Designing a minibinder against FMN reductase

The target is FMN reductase, with the sequence: MSILTLAGSPSSRSRSSALLRHAAERLSQRGQVIREAGLRDIPAEDLIEGRYTSLAAANLRRRVEAADVLLVSTPVYKASFSGGLKAVLDLLDERSLADKIVLPIATGGSPAHLLALEYSLKPVLSALGARHILAGVYATDKQVHFSEDGQTLIDEDVRLRLDEAVDRVVLHLAPAKAPQEAIDLGRLVAGGQLGI

The starting minibinder has the sequence: HDADEAEELADLARALQRLIRYYREGRRKVAAARASGDRSRRARRRIARDEADLRYMRRQIRLFRRVLRRRMRRFRRRQQ

All structures and effects described here come from computational prediction, not measurement, and real binding may differ.

Trial 1 begins from the starting design, which serves as the parent, the best design so far. Y56, on the binder's second helix, rests against the target's loop residues A112 and H113. What does the replacement Y56R do?

Result: The predicted effect is strongly negative, and the variant cannot be placed reliably on the target. A flexible, charged arginine is probably a poor substitute for a flat ring lying against this loop. The parent is kept.

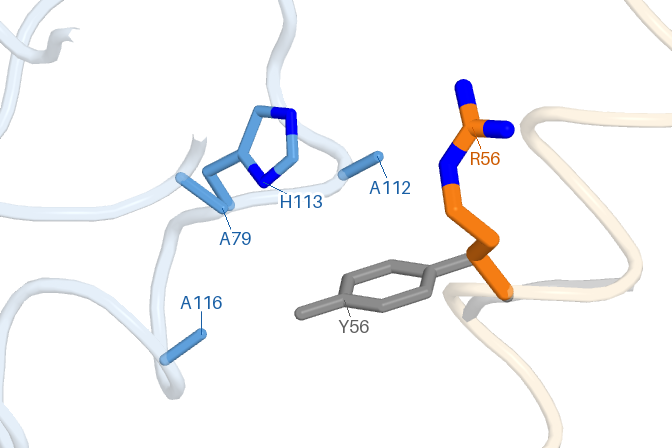
Y56R laid onto the parent's pose near target A112 and H113, with the old side chain in gray, the new one in orange and target residues in blue. Each close-up shows one of several predicted models, with close polar atoms joined by dashes; the text counts only contacts that most of the models share.

In trial 2, binder D4, near the start of the first helix, has a salt bridge with the target's R131. Does it matter if D4E lengthens the acid by one carbon?

Result: The change is computed to be neutral, so D4 stays. E4 touches and hydrogen bonds to the target's H132 instead of pairing with R131, and binder A6 meets target L185. One polar contact seems to have been traded for another of similar value.

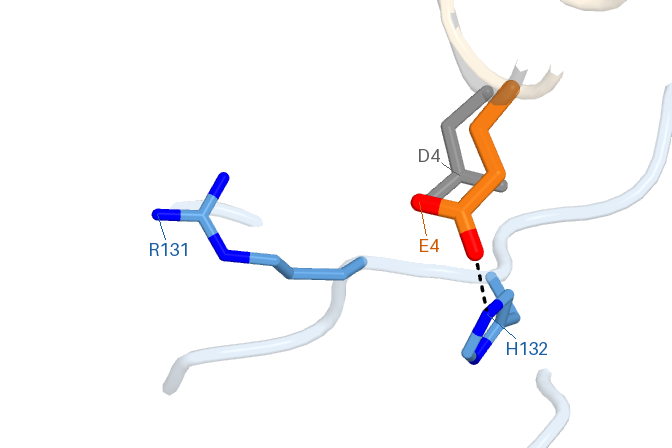
D4E beside target R131 and H132.

Trial 3 concerns L19, on the binder's first helix, which sits against the target's helical residues L114 and L115. How does L19Y, with its larger ring and polar tip, fare here?

Result: It is computed to be favorable, and the variant becomes the parent. Y19 keeps contact with L115, reaches A112 and hydrogen bonds to that residue's backbone. Binder Y22 also gains a hydrogen bond to target Q143. Tyrosine likely suits a site where a nonpolar surface borders an available backbone group, since it can engage both.

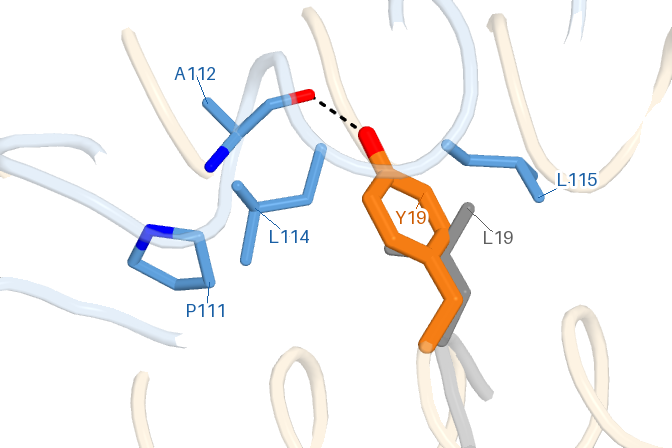
L19Y among target P111, A112, L114 and L115.

Trial 4 stays with binder Y19, which touches the target's L115 and bonds to the backbone of A112. What happens when Y19F keeps the ring and removes the hydroxyl?

Result: The predicted effect is sharply negative, with no trustworthy arrangement of the complex, and Y19 is retained. Leucine had no hydroxyl either and was tolerated, so the hydrogen bond is not an absolute requirement. The likelier reading is that a bulky ring pays its way here only when its tip is anchored.

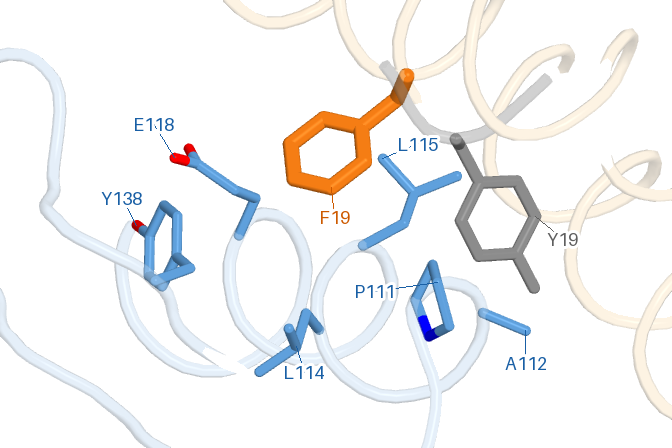
Y19F near target A112, L114 and L115.

In trial 5, D11 on the binder's first helix touches target A135; in the starting design it also paired with target R168. What follows from reversing its charge with D11K?

Result: The reversal is computed to be unfavorable and is dropped. K11 still touches A135 and adds a hydrogen bond to the backbone of target I133, while binder E8 pairs with target K122. These gains may be outweighed by putting a positive charge near R168, where an acid is the natural partner.

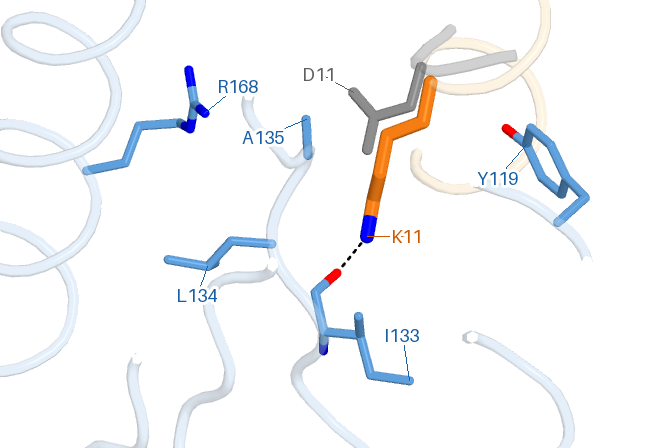
D11K with target I133, A135 and R168.

Trial 6 makes two replacements on the binder's first helix. A10 touches target I183, while Y22 lies against target P111, L114 and T140 and hydrogen bonds to Q143. How do A10V and Y22M do together?

Result: Their predicted effect is strongly negative, leaving the binder's position uncertain, and neither is kept. Branched valine may crowd a close contact and suits helices less well than alanine, while methionine lacks tyrosine's ring and hydroxyl. Either or both could be responsible.

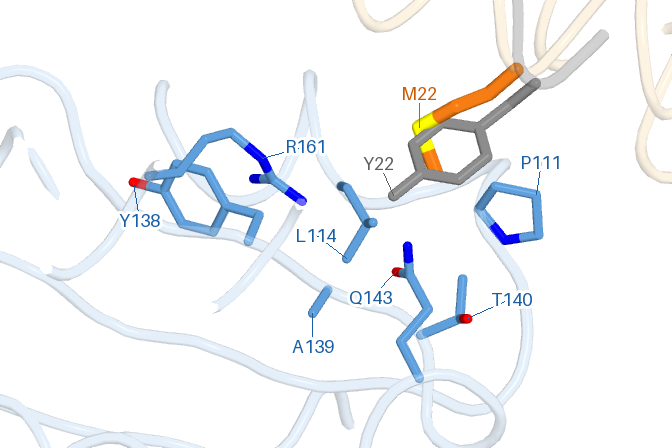
Y22M near target P111, L114, T140 and Q143.

For trial 7, consider binder L16, on the first helix, which meets L194 near the target's C terminus. What is the effect of L16F, another hydrophobic side chain but a larger one?

Result: This replacement is computed to be highly unfavorable, and no dependable complex emerges. The space beside L194 may fit leucine but not a rigid ring, a reminder that shape matters as well as hydrophobicity. L16 remains.

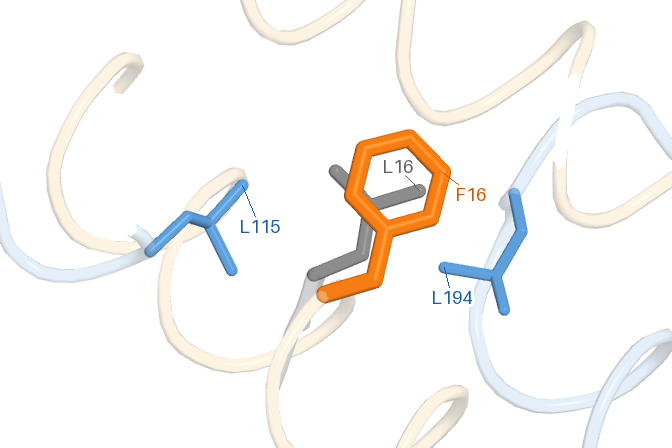
L16F with target L115 and L194.

Trial 8 involves binder L12, which lies on the first helix against target Y119, and binder A52, on the second helix, which has no consistent target contact. What comes of combining L12K with A52N?

Result: The predicted effect is positive, and both replacements pass into the new parent. K12 forms a salt bridge with target E118, while N52 still has no regular partner. Binder R18 and Y19 gain contact with target L114, though binder R14 and Q17 lose some contacts toward the target's C terminus. The new charge pair is a plausible explanation, but neither replacement is tested alone, so the credit belongs to the pair.

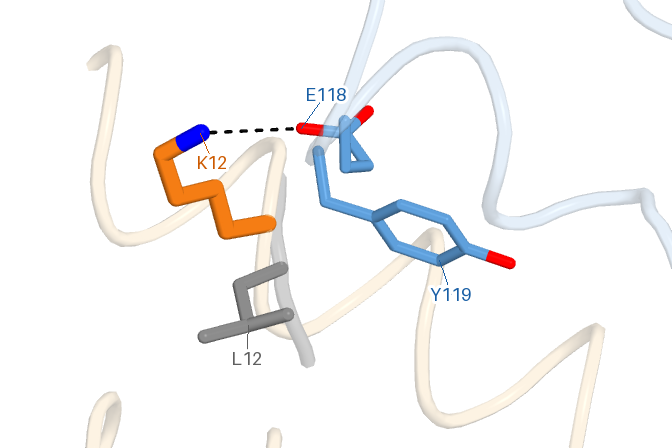
L12K beside target E118 and Y119.

Trial 9 changes both binder helices. I20, on the first, touches target L194 and I196, and Y56, on the second, rests against target A112 and H113. How does the design respond to I20Y with Y56M?

Result: The combination is computed to be very unfavorable, with no convincing placement on the target, and the parent stands. Tyrosine may be too bulky at position 20, and methionine removes the ring at 56, as arginine did earlier. This trial cannot separate the two effects.

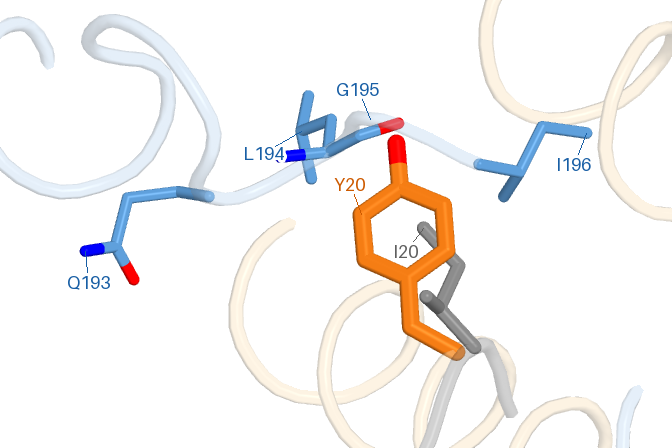
I20Y laid onto the parent's pose near target L194 and I196.

In trial 10, Y23 on the binder's first helix touches I196, the last residue of the target chain. What does exchanging its ring for an acid, Y23E, bring?

Result: The predicted effect is negligible, and Y23 is kept. E23 makes no lasting target contact. Binder I20 also loses I196, and binder Q17 and R24 lose hydrogen bonds to the target's backbone, but binder R65 and L68 pick up target G195 and I196. The target's tail appears able to settle against other residues, which may offset the losses.

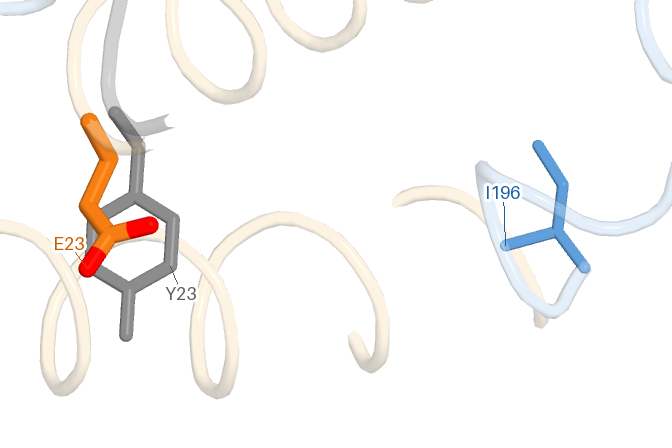
Y23E near target I196.

Trial 11 moves to Q79, at the far end of the binder's second helix, which has no regular contact with the target. Does shortening it with Q79N make a difference?

Result: The replacement is computed to be neutral and is not adopted. N79 likewise stays clear of the target, and a similar amide away from the interface would be expected to change little.

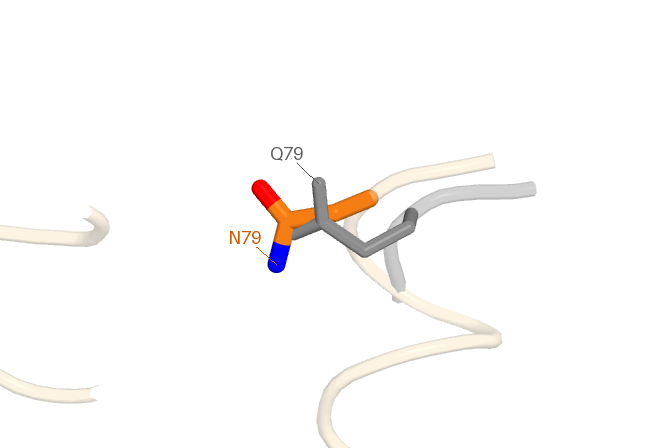
Q79N, with no target residue close enough to be drawn.

In trial 12, binder R14 on the first helix sits close to the target's R168, which is also positively charged. What does R14K do?

Result: There is essentially no predicted effect, so R14 stays. K14 has no persistent target contact, and target I196 exchanges binder I20 for binder R58. Moving the charge away from R168 brings no evident benefit, which suggests that any repulsion is mild.

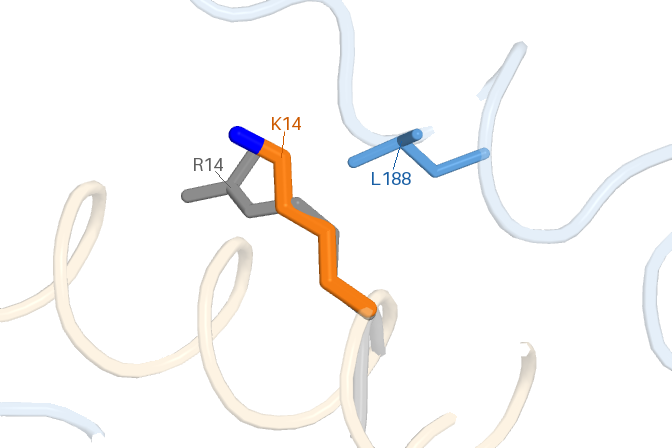
R14K near target L188.

Trial 13 looks at A13, on the binder's first helix, whose methyl group touches the target's helical L188. How does adding a hydroxyl with A13S turn out?

Result: The predicted effect is negative, and A13 is retained. S13 no longer holds the L188 contact. Binder L16 loses target L194, binder I20 loses target I196 and binder R24 loses its hydrogen bond to target G195, although binder D4 pairs with target R131. A polar group facing leucine, together with serine's weaker helix preference, probably loosens this part of the interface.

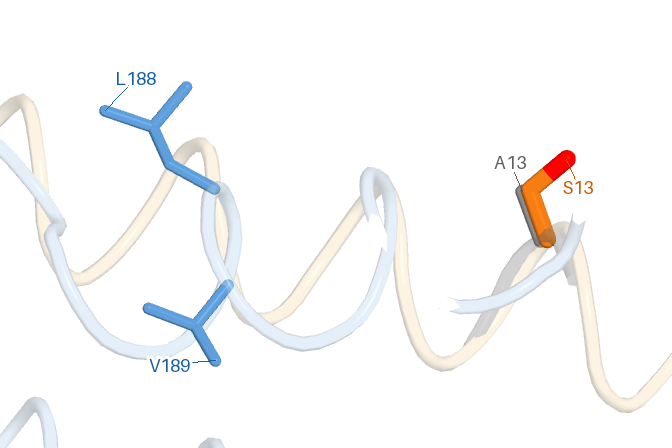
A13S beside target L188 and V189.

Trial 14 returns to binder I20, within the first helix and against target L194 and I196. What is the consequence of I20P?

Result: It is computed to be severely unfavorable, and how the variant would sit on the target is unclear. Proline lacks the amide hydrogen that a helical backbone needs, so it probably distorts the helix while also offering less hydrophobic surface. The parent is unchanged.

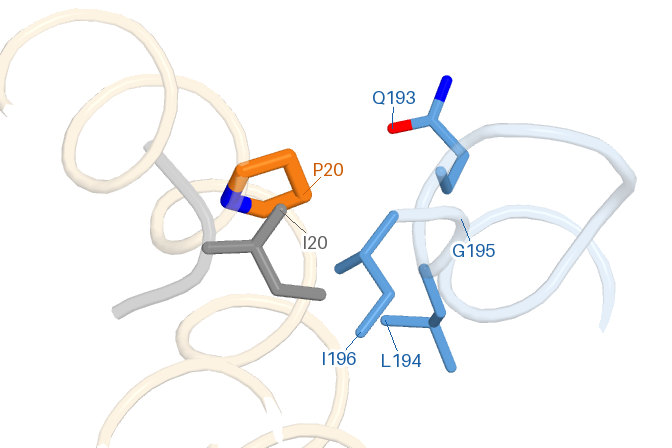
I20P laid onto the parent's pose near target L194 and I196.

In trial 15, K12 on the binder's first helix holds a salt bridge with target E118. How does K12P fare?

Result: The predicted effect is strongly negative, again without a reliable complex, and K12 stays. Proline cannot form the salt bridge, but leucine could not either and was tolerated. Disruption of the helix is therefore the more likely cause.

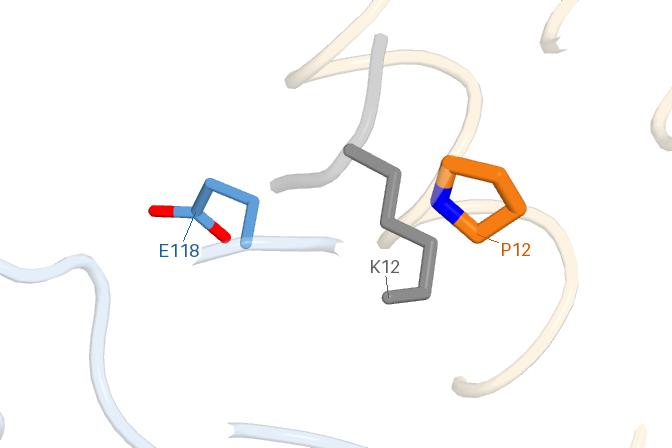
K12P beside target E118.

Trial 16 concerns F64, on the binder's second helix, which lies against target L115 and E118. What happens with the smaller hydrophobic side chain of F64L?

Result: The change is computed to be unfavorable and is set aside. L64 touches target Y119 in place of L115 and E118. Hydrogen bonds from binder E7 to target H172 and from binder R65 to the backbone of target L194 also disappear. Leucine seems too small to cover the surface that the ring spans.

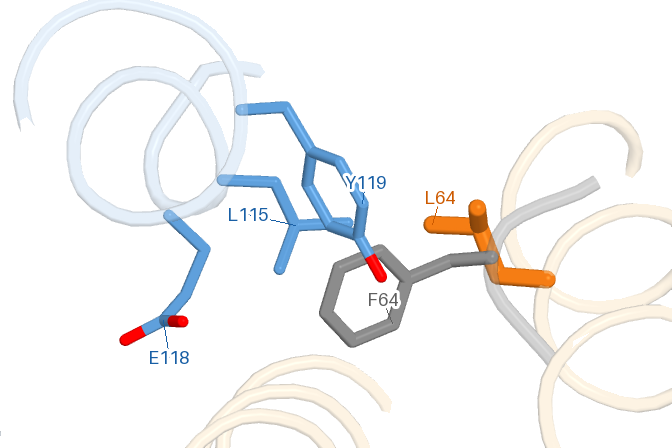
F64L with target L115, E118 and Y119.

In trial 17, A15 on the binder's first helix only grazes target L114, L115 and E118. What does enlarging it with A15L do?

Result: The predicted effect is positive, and L15 is carried forward. It rests against target E118 and A135. Leucine favors helices and probably fills space that alanine left empty, contacting A135 and perhaps the nonpolar stem of E118.

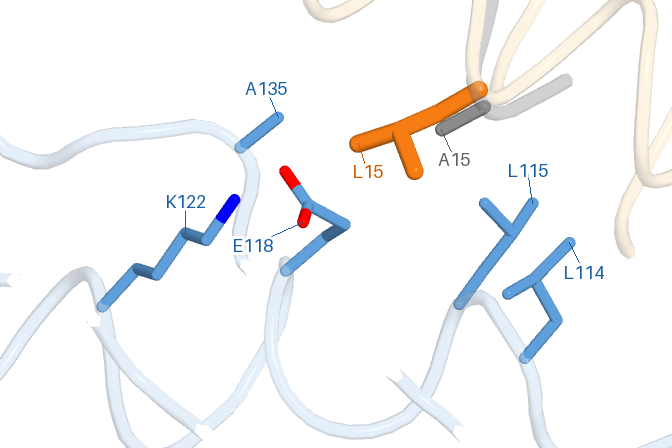
A15L among target L114, L115, E118 and A135.

This variant is the best design overall. It carries L12K, A15L, L19Y and A52N, is computed to be far more favorable than the start, and has a confidently predicted interface.

Its sequence is: HDADEAEELADKARLLQRYIRYYREGRRKVAAARASGDRSRRARRRIARDENDLRYMRRQIRLFRRVLRRRMRRFRRRQQ

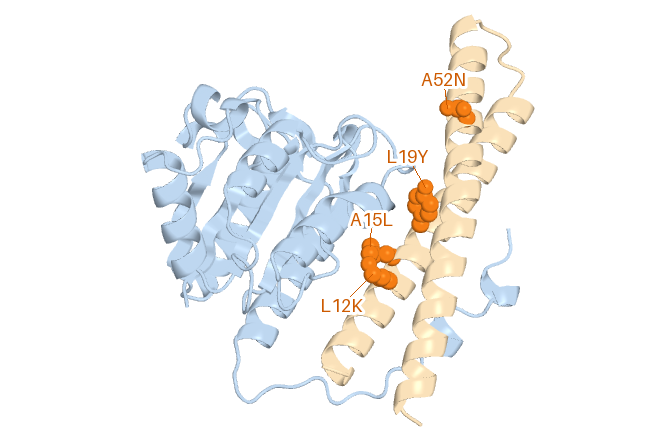
The final complex, with the target in pale blue, the binder in pale orange and side chains that differ from the start as orange spheres.

The predictions favor a binder whose two helices cover the target's surface from P111 to Y119 and its hydrophobic C-terminal stretch. On the first of these surfaces, they favor tyrosine at binder position 19, bonding to the backbone of target A112, leucine at 15 to fill the space by target E118 and A135, and phenylalanine at 64 against target L115. Binder Y56 is worth keeping on the A112 loop, as perhaps is Y22, although it was changed only in a pair. Along the C-terminal stretch, the preference is for alanine at binder position 13 against target L188 and aliphatic side chains at 16 and 20 against target L194.

Among the charged positions, the predictions favor an acid at binder position 11 near target R168, and a lysine at 12 facing target E118, with the caveat that it arrived alongside A52N. Binder positions 4, 14, 23 and 79 tolerate the replacements tried. The choices to avoid, as computed, are proline within the first helix, phenylalanine at 16 or 19, serine at 13, lysine at 11, arginine at 56 and leucine at 64.